# Tuning a minibinder against a hemerythrin family protein

The target was a hemerythrin family protein from a Rhodocyclaceae bacterium.

Target sequence: MPLIEWNASMATGHMEIDAQHTVLVAILNRLHDSIQAGEGEATTALVLKELIEYTRYHFRSEEALMVHIPSEVAQAHKNNHARLIQQVREFEAQCERGEIHPSELLDFLKDWLLLHITGTDKQLASALNKERQPA

Starting binder sequence: MSLEEEIKELEKKLDELYDEGGKEIAELEALYLDVYEKTRGKSKEERAKAKEEVMKKDREYMEEFNKKAEAIEKEIEEREKKLQ

Predicted starting complex, target first:
Amino acid sequence: MPLIEWNASMATGHMEIDAQHTVLVAILNRLHDSIQAGEGEATTALVLKELIEYTRYHFRSEEALMVHIPSEVAQAHKNNHARLIQQVREFEAQCERGEIHPSELLDFLKDWLLLHITGTDKQLASALNKERQPA
Amino acid sequence: MSLEEEIKELEKKLDELYDEGGKEIAELEALYLDVYEKTRGKSKEERAKAKEEVMKKDREYMEEFNKKAEAIEKEIEEREKKLQ
């Protein structure tokens, strides 16, 4: 069973954001599978690096869309993006030093992603739909 | 007041709800990020408890927020049907 099963309640309604969210879920599930299968530190570390780089790409995509929403909301959302990346890199460094197991980072990211998708990203998508309608 | 004017007022109310909600949602996410900073070096049980408190706050806020938004959307939809 996958760690996260994609379902309709996770959709924000913005096609490109939702497509990128499905990729993030797939990479998280792959990280989970690597850990569960005992595929080894090198394989798991590679999947983790791919996840971090895709997350950064995803955040850049969202931030490009934020020019269309109130600056206070956009700034708070961007600050959370920056904090998330900083924490994930710290987790990665701790994993490399053997101080924590990669499953702890996976658990952190799983719940964060669900909270982020259903909260701040739905808010972003809703604001984008509002701008498009009043034209 | 005309139905068109009522719809516009409802749409403005919905816009205001989304604008204010965005700040609170971002703050809830920040609280989630705080959990992991503040529980560094603590047990997995302590971290899980702190995380669940934030996740519960988020669920409660989002349920109330979504209920308000859906109520306004329903009122708009009802008035749009009368204009047909």

All structures and binding outcomes described here were computed, not measured.

## Candidate 1: Y32F, L33F

With Y32F and L33F in the binder's first helix, the candidate scored below the starting design, which remained the reference. Phe32 kept the packing against target Phe108, Asp111, Trp112 and Leu115, but lacked the hydroxyl that had hydrogen-bonded to the target backbone. Phe33 reached target Trp112 while losing the backbone hydrogen bond that Leu33 had made to target Gln87. Either polar loss may have contributed.

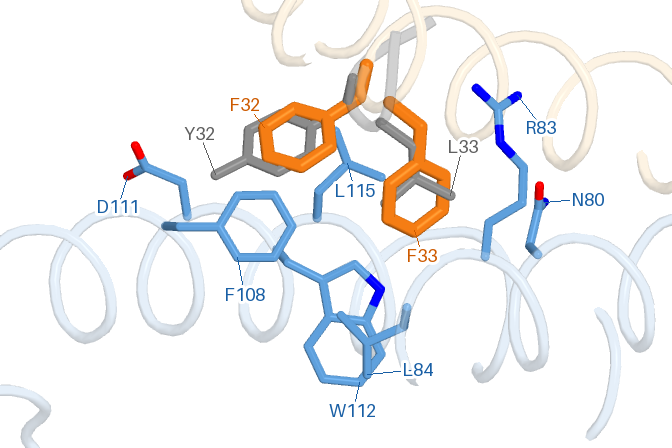
L33F and Y32F near target Leu84, Phe108 and Trp112, with old side chains gray, new ones orange and target residues blue. These views use one predicted model apiece and draw its polar contacts as dashes; the text counts only contacts that most of the models share.

## Candidate 2: D19E, K23V, I25T, L33T

The replacements D19E, K23V, I25T and L33T were predicted to impair binding. Leu33 had rested against target Asn80, Arg83, Leu84, Gln87 and Phe108, whereas the smaller, more polar threonine reached only Arg83. Val23 gave up a salt bridge to target Glu72, and Thr25 lost target Gln123. Poorer coverage of the target's hydrophobic side chains was one plausible cost.

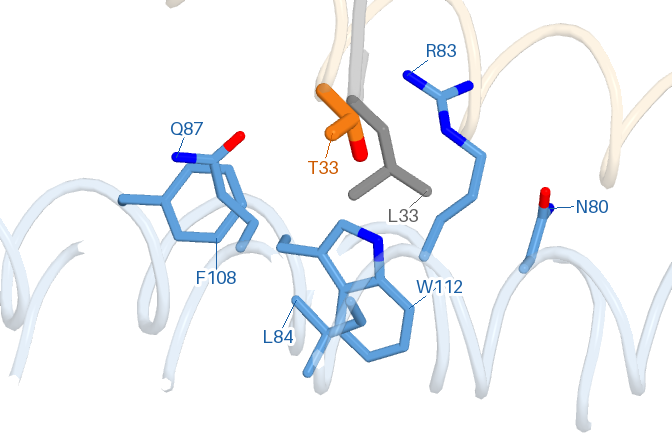
L33T beside target Arg83, Leu84, Gln87 and Phe108.

## Candidate 3: D19T, A69E

Computed binding went up with D19T and A69E, and this candidate became the reference. On the second helix, Ala69 had lacked a lasting partner, but the longer glutamate hydrogen-bonded to target Ser126. Thr19, like the aspartate, only grazed target Pro70 and Val73, while binder Met62 gained packing against target Gly119. The added contacts may have helped, although neither replacement was tested alone.

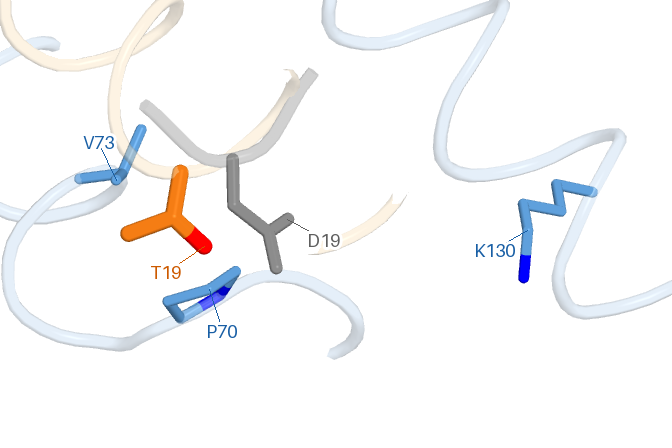
D19T with target Pro70, Val73 and Lys130.

## Candidate 4: T19M, G22T, A26Q, M62S

Combining T19M, G22T, A26Q and M62S gave a candidate that scored far below the reference. It could not be placed reliably on the target, so its contacts were unknown. In the reference, Gly22 lay near target Val73, His77 and Gln123, and Ala26 sat against target Ala76. Larger side chains may have disturbed this close approach.

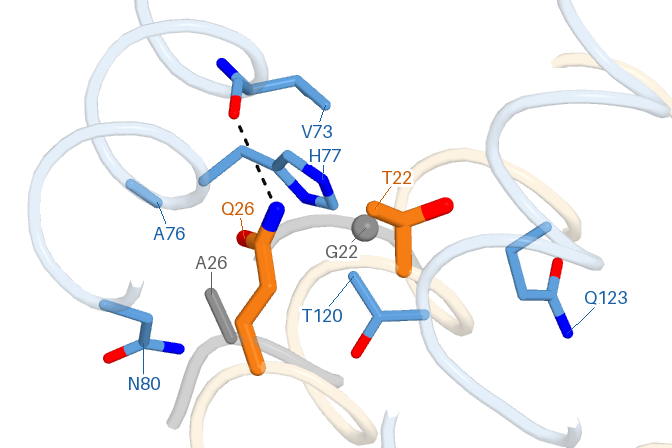
A26Q and G22T with target Val73, Ala76, His77 and Gln123.

## Candidate 5: L14I, A26L, Y32G, M62E

Together, L14I, A26L, Y32G and M62E were predicted to destabilize the complex. Leu26 added contacts with target Val73, His77 and Thr120, but Gly32 lost all of the tyrosine's packing and hydrogen bonds. Glu62 left target Gly119, and Ile14 only brushed target Lys130. Stripping an aromatic ring from a largely hydrophobic surface was a likely part of the penalty.

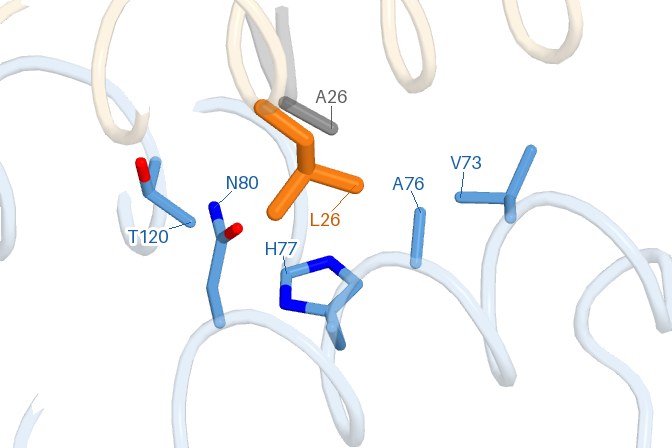
A26L among target Val73, Ala76, His77 and Thr120.

## Candidate 6: G22I, A26T, D34Y, M62Q

With G22I, A26T, D34Y and M62Q, computed binding went down sharply. Ile22 reached target Ile69, Val73, Gln123 and Leu124, and Thr26 hydrogen-bonded to target His77. However, Tyr34 could not retain the aspartate's salt bridge to target Arg83, and binder Lys23 parted from target Glu72. The added bulk may have made local contacts at the expense of the wider fit.

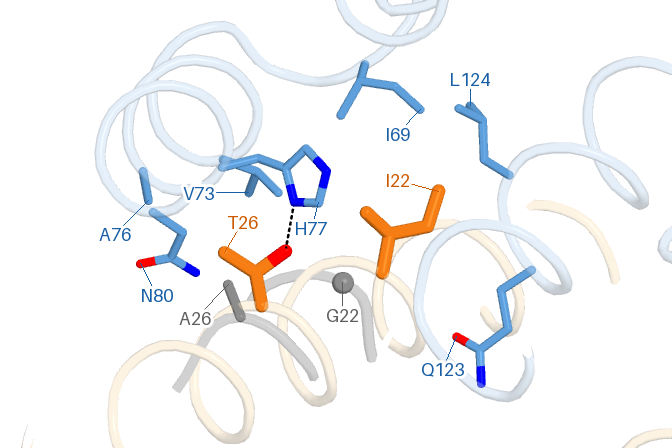
A26T and G22I near target Ile69, Val73, His77 and Leu124.

## Candidate 7: T19F, A26Q

The pair T19F and A26Q was predicted to impair binding severely. Phe19 lay against target Pro70, Glu72 and Val73, while Gln26 kept target Ala76 but lost the backbone hydrogen bond to target Asn80. Farther along the helix, binder Glu37 lost its salt bridge to target Arg83, suggesting that the disturbance spread beyond the replaced residues.

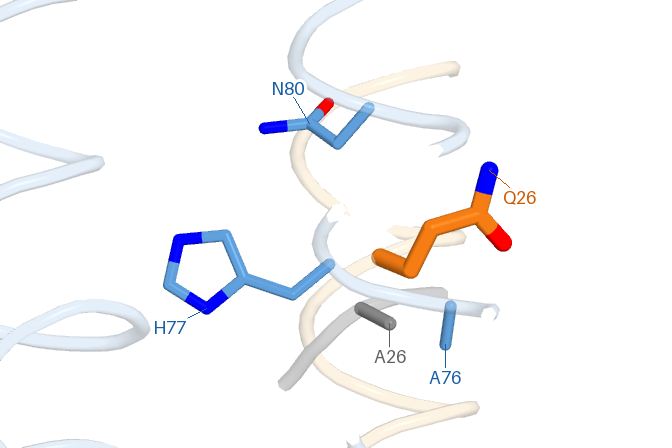
A26Q beside target Ala76, His77 and Asn80.

## Candidate 8: E11D, G22E, Y32L, L33K

The candidate carrying E11D, G22E, Y32L and L33K scored below the reference. The binder shifted, with Glu22 hydrogen-bonding to target His77 and Asn80, and Lys33 pairing with target Glu90. In exchange, position 33 left target Leu84, Leu32 missed target Phe108 and Leu115, and Asp11 no longer reached target Lys130. New polar links apparently did not repay the lost packing.

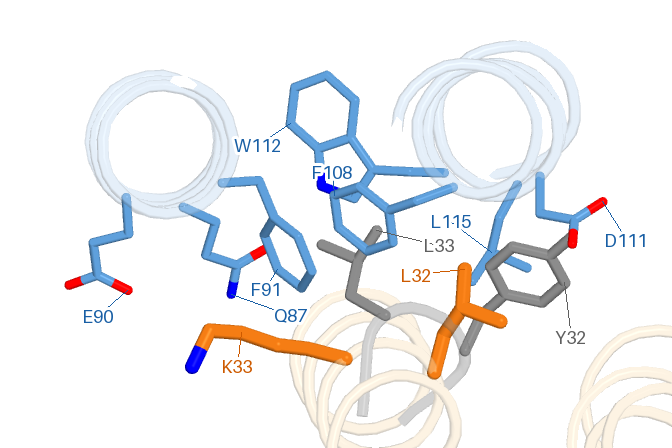
Y32L and L33K near target Glu90, Phe108 and Trp112, with the old binder overlaid on the new pose.

## Candidate 9: G22F, A30V, D34E, E37R

Computed binding went far down after G22F, A30V, D34E and E37R. No dependable model of the complex emerged, leaving only the old contacts as clues. Binder Asp34 and Glu37 had both paired with target Arg83, so Arg37 could have turned attraction into repulsion. Phe22 also demanded much more room than glycine.

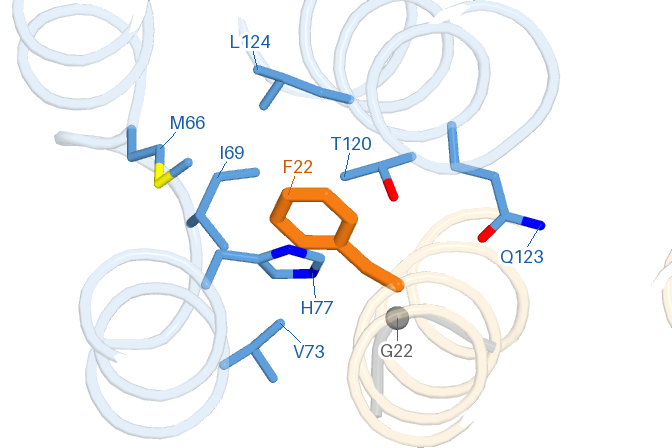
G22F with target Ile69, Val73, His77 and Leu124.

## Candidate 10: E11Q, K23E

E11Q and K23E were predicted to destabilize the complex greatly. Lys23 had formed a salt bridge with target Glu72, and its replacement brought negative charges together instead. Gln11 lost contact with target Lys130, and binder Tyr18 lost its backbone hydrogen bond to target Gln123. Repulsion at position 23 was a reasonable suspect, though it was not isolated.

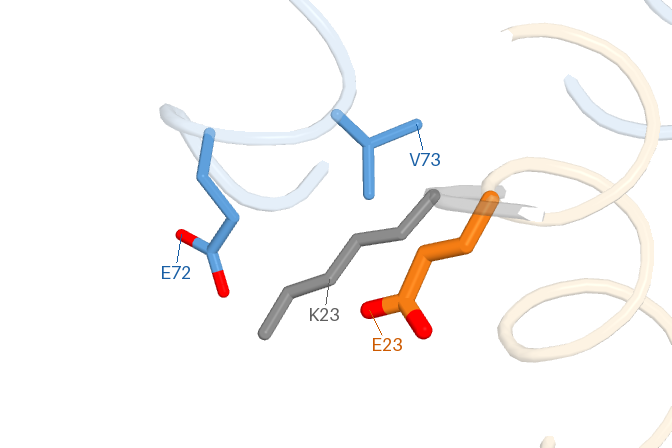
K23E next to target Glu72 and Val73.

## Candidate 11: D15S, Y18R, E29D, D58S

With D15S, Y18R, E29D and D58S, the design scored far below the reference. Asp29 still hydrogen-bonded to target His116 and Thr120, but the shorter chain lost the glutamate's packing and its hydrogen bond to target Trp112. Target Lys130 lost its salt bridge to binder Asp15 and faced the positive Arg18, while Ser58 scarcely reached target Leu115. Both reach and charge matching probably suffered.

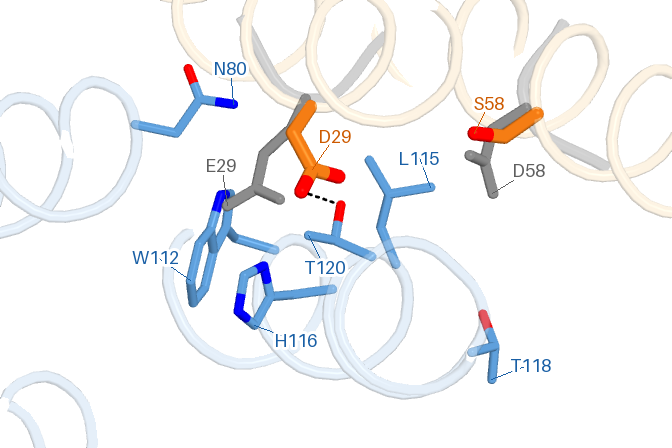
E29D and D58S near target Trp112, Leu115, His116 and Thr120.

## Candidate 12: L14F, A30Q, E37K, K44S

The replacements L14F, A30Q, E37K and K44S were predicted to impair binding strongly. The binder's placement was too uncertain to assign new contacts. Glu37 had engaged target Arg83 and Gln87, and lysine would be a poor partner for that arginine. This echoed candidate 9, although both candidates also enlarged binder Ala30.

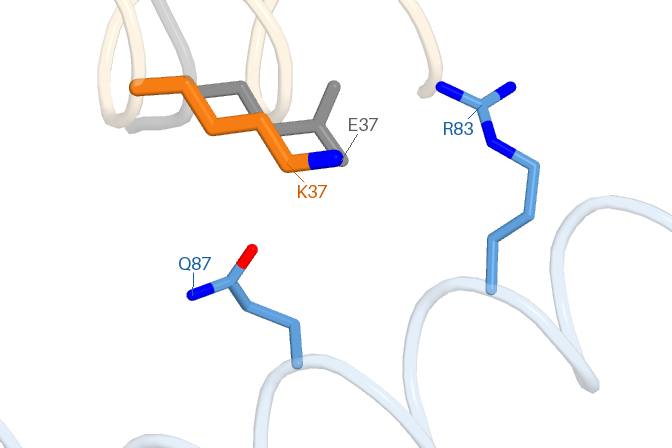
E37K with target Arg83 and Gln87.

## Candidate 13: D15E, L33T

D15E and L33T sent computed binding steeply down. Despite keeping its negative charge, Glu15 did not preserve the salt bridge to target Lys130. Thr33 touched only target Gln87, abandoning Asn80, Arg83 and Leu84. As in candidate 2, threonine seemed too small for this surface, and the lost salt bridge suggested that geometry mattered alongside charge.

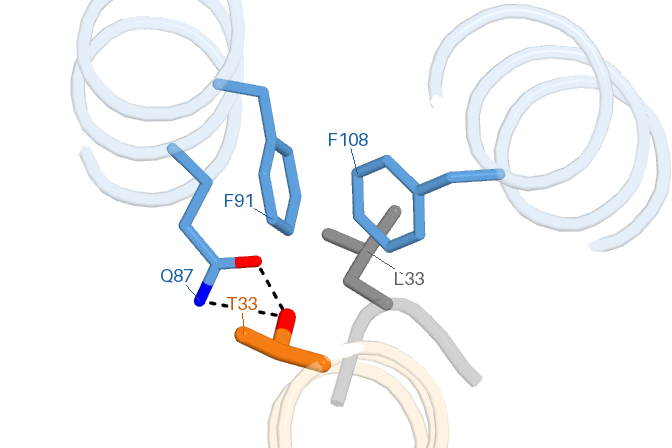
L33T near target Gln87, Phe91 and Phe108, with the old binder superimposed on the new pose.

## Candidate 14: A26Y, K51E, D58E, E69K

A26Y, K51E, D58E and E69K were together predicted to destabilize the complex markedly. Glu51 put a negative charge beside target Asp111, where lysine had formed a salt bridge, and Lys69 lost the hydrogen bond to target Ser126. Tyr26 and Glu58 gained hydrogen bonds to target His77 and Thr118, respectively, but binder Glu29 lost its bond to target Trp112. Repulsion and bulk at position 26 may both have hurt.

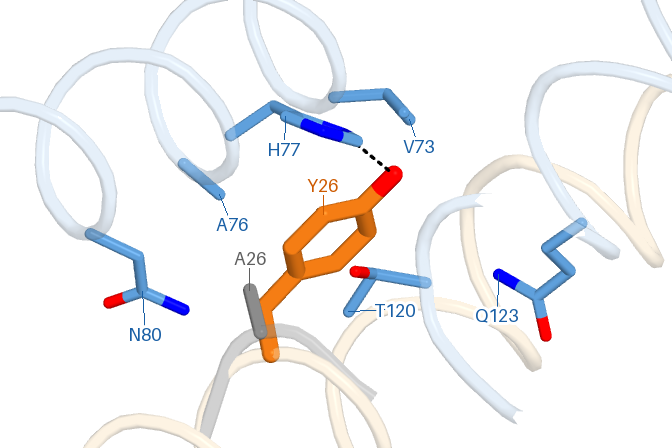
A26Y among target Val73, Ala76, His77 and Thr120.

## Candidate 15: K23L, I25T, L33F, D58N

The replacements K23L, I25T, L33F and D58N were predicted to improve binding, and all entered the new reference. Phe33 kept target Asn80, Arg83 and Leu84 and added the aromatic Phe108 and Trp112, though it left Gln87. Leu23 gave up the salt bridge but packed against target Glu72 and Val73. Asn58 added a hydrogen bond to target Thr118, while Thr25 retained the isoleucine's partners.

Broader hydrophobic contact plausibly helped. L33F and I25T had each appeared in a lower-scoring candidate, a reminder that a group's outcome does not settle the value of each member.

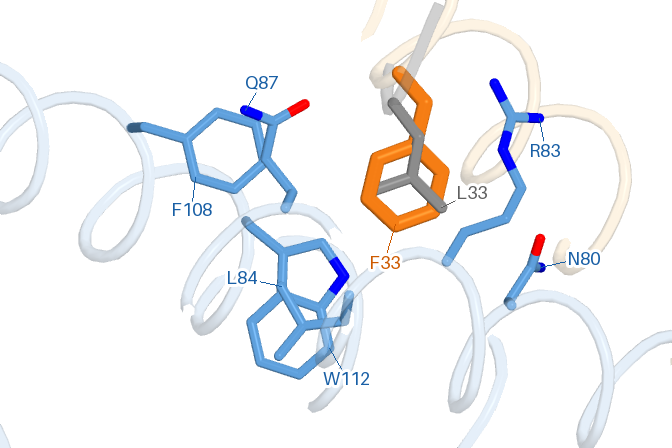
L33F among target Arg83, Leu84, Phe108 and Trp112.

## Candidate 16: E27G, Y32F, Y36V, F65G

With E27G, Y32F, Y36V and F65G, the candidate scored above the reference and took its place. Phe32 kept the tyrosine's packing without its hydrogen bond, and Val36 still met target Phe91 and Phe108. Position 27 had no stable partner before or after, and Gly65 lost target Gln123.

These local changes did not explain the gain. Neighboring residues may have settled better: binder Phe33 reached target Gln87, while binder Ala30 and Glu37 regained a backbone hydrogen bond and a salt bridge, respectively, to target Arg83.

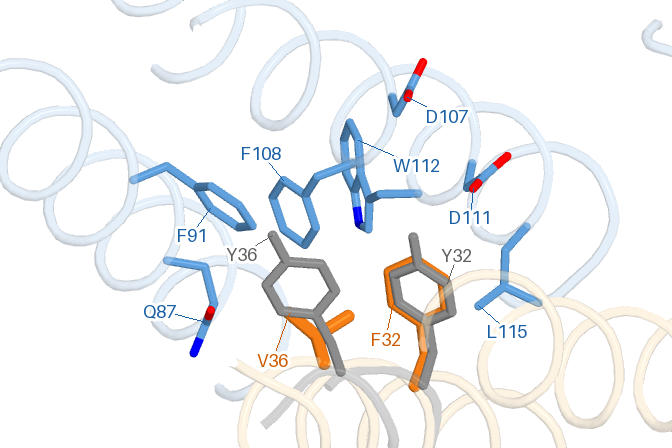
Y32F and Y36V near target Phe91, Phe108, Trp112 and Leu115.

## The resulting design

Candidate 16 was the best overall and scored far above the start. It carried D19T and A69E from candidate 3, and K23L, I25T, L33F and D58N from candidate 15, along with E27G, Y32F, Y36V and F65G.

Final binder sequence: MSLEEEIKELEKKLDELYTEGGLETAGLEALFFDVVEKTRGKSKEERAKAKEEVMKKNREYMEEGNKKEEAIEKEIEEREKKLQ

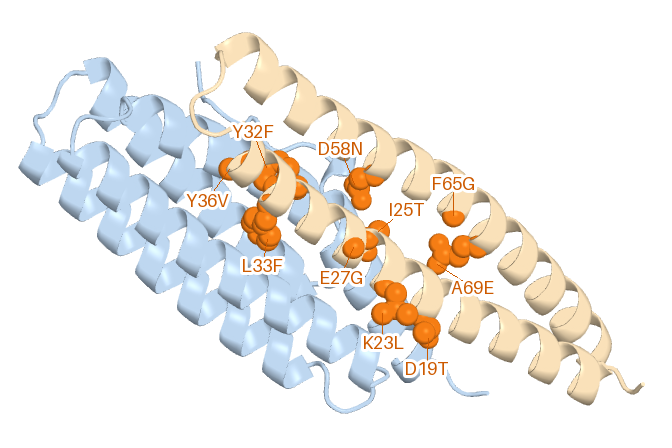
The final complex, with the target pale blue, the binder pale orange and side chains that differ from the start as orange spheres.

## What the predictions favored

The predictions favored a hydrophobic center on the binder's first helix, with aromatic rings at positions 32 and 33 covering target Leu84, Phe108, Trp112 and Leu115. In the final setting, position 32 needed no hydroxyl and valine sufficed at 36. Nearby, binder Glu29 had the length to hydrogen-bond with target Trp112, His116 and Thr120. Binder Gly22 and Ala26 stayed small: every candidate enlarging either scored lower, though always with other replacements present.

Around this center, the favored design matched charges, pairing binder Asp15 with target Lys130, binder Asp34 and Glu37 with target Arg83, and binder Arg47 and Lys51 with target Glu104 and Asp111, respectively. Lysine or leucine was accommodated at binder position 23, and binder Asn58 offered a polar partner to target Thr118.

As far as grouped replacements could show, the binder changes to avoid were bulk at 22 or 26, loss of the ring at 32, small or charged residues at 33, a shorter acid at 29, positive charge at 18 or 37, and negative charge at 23 or 51.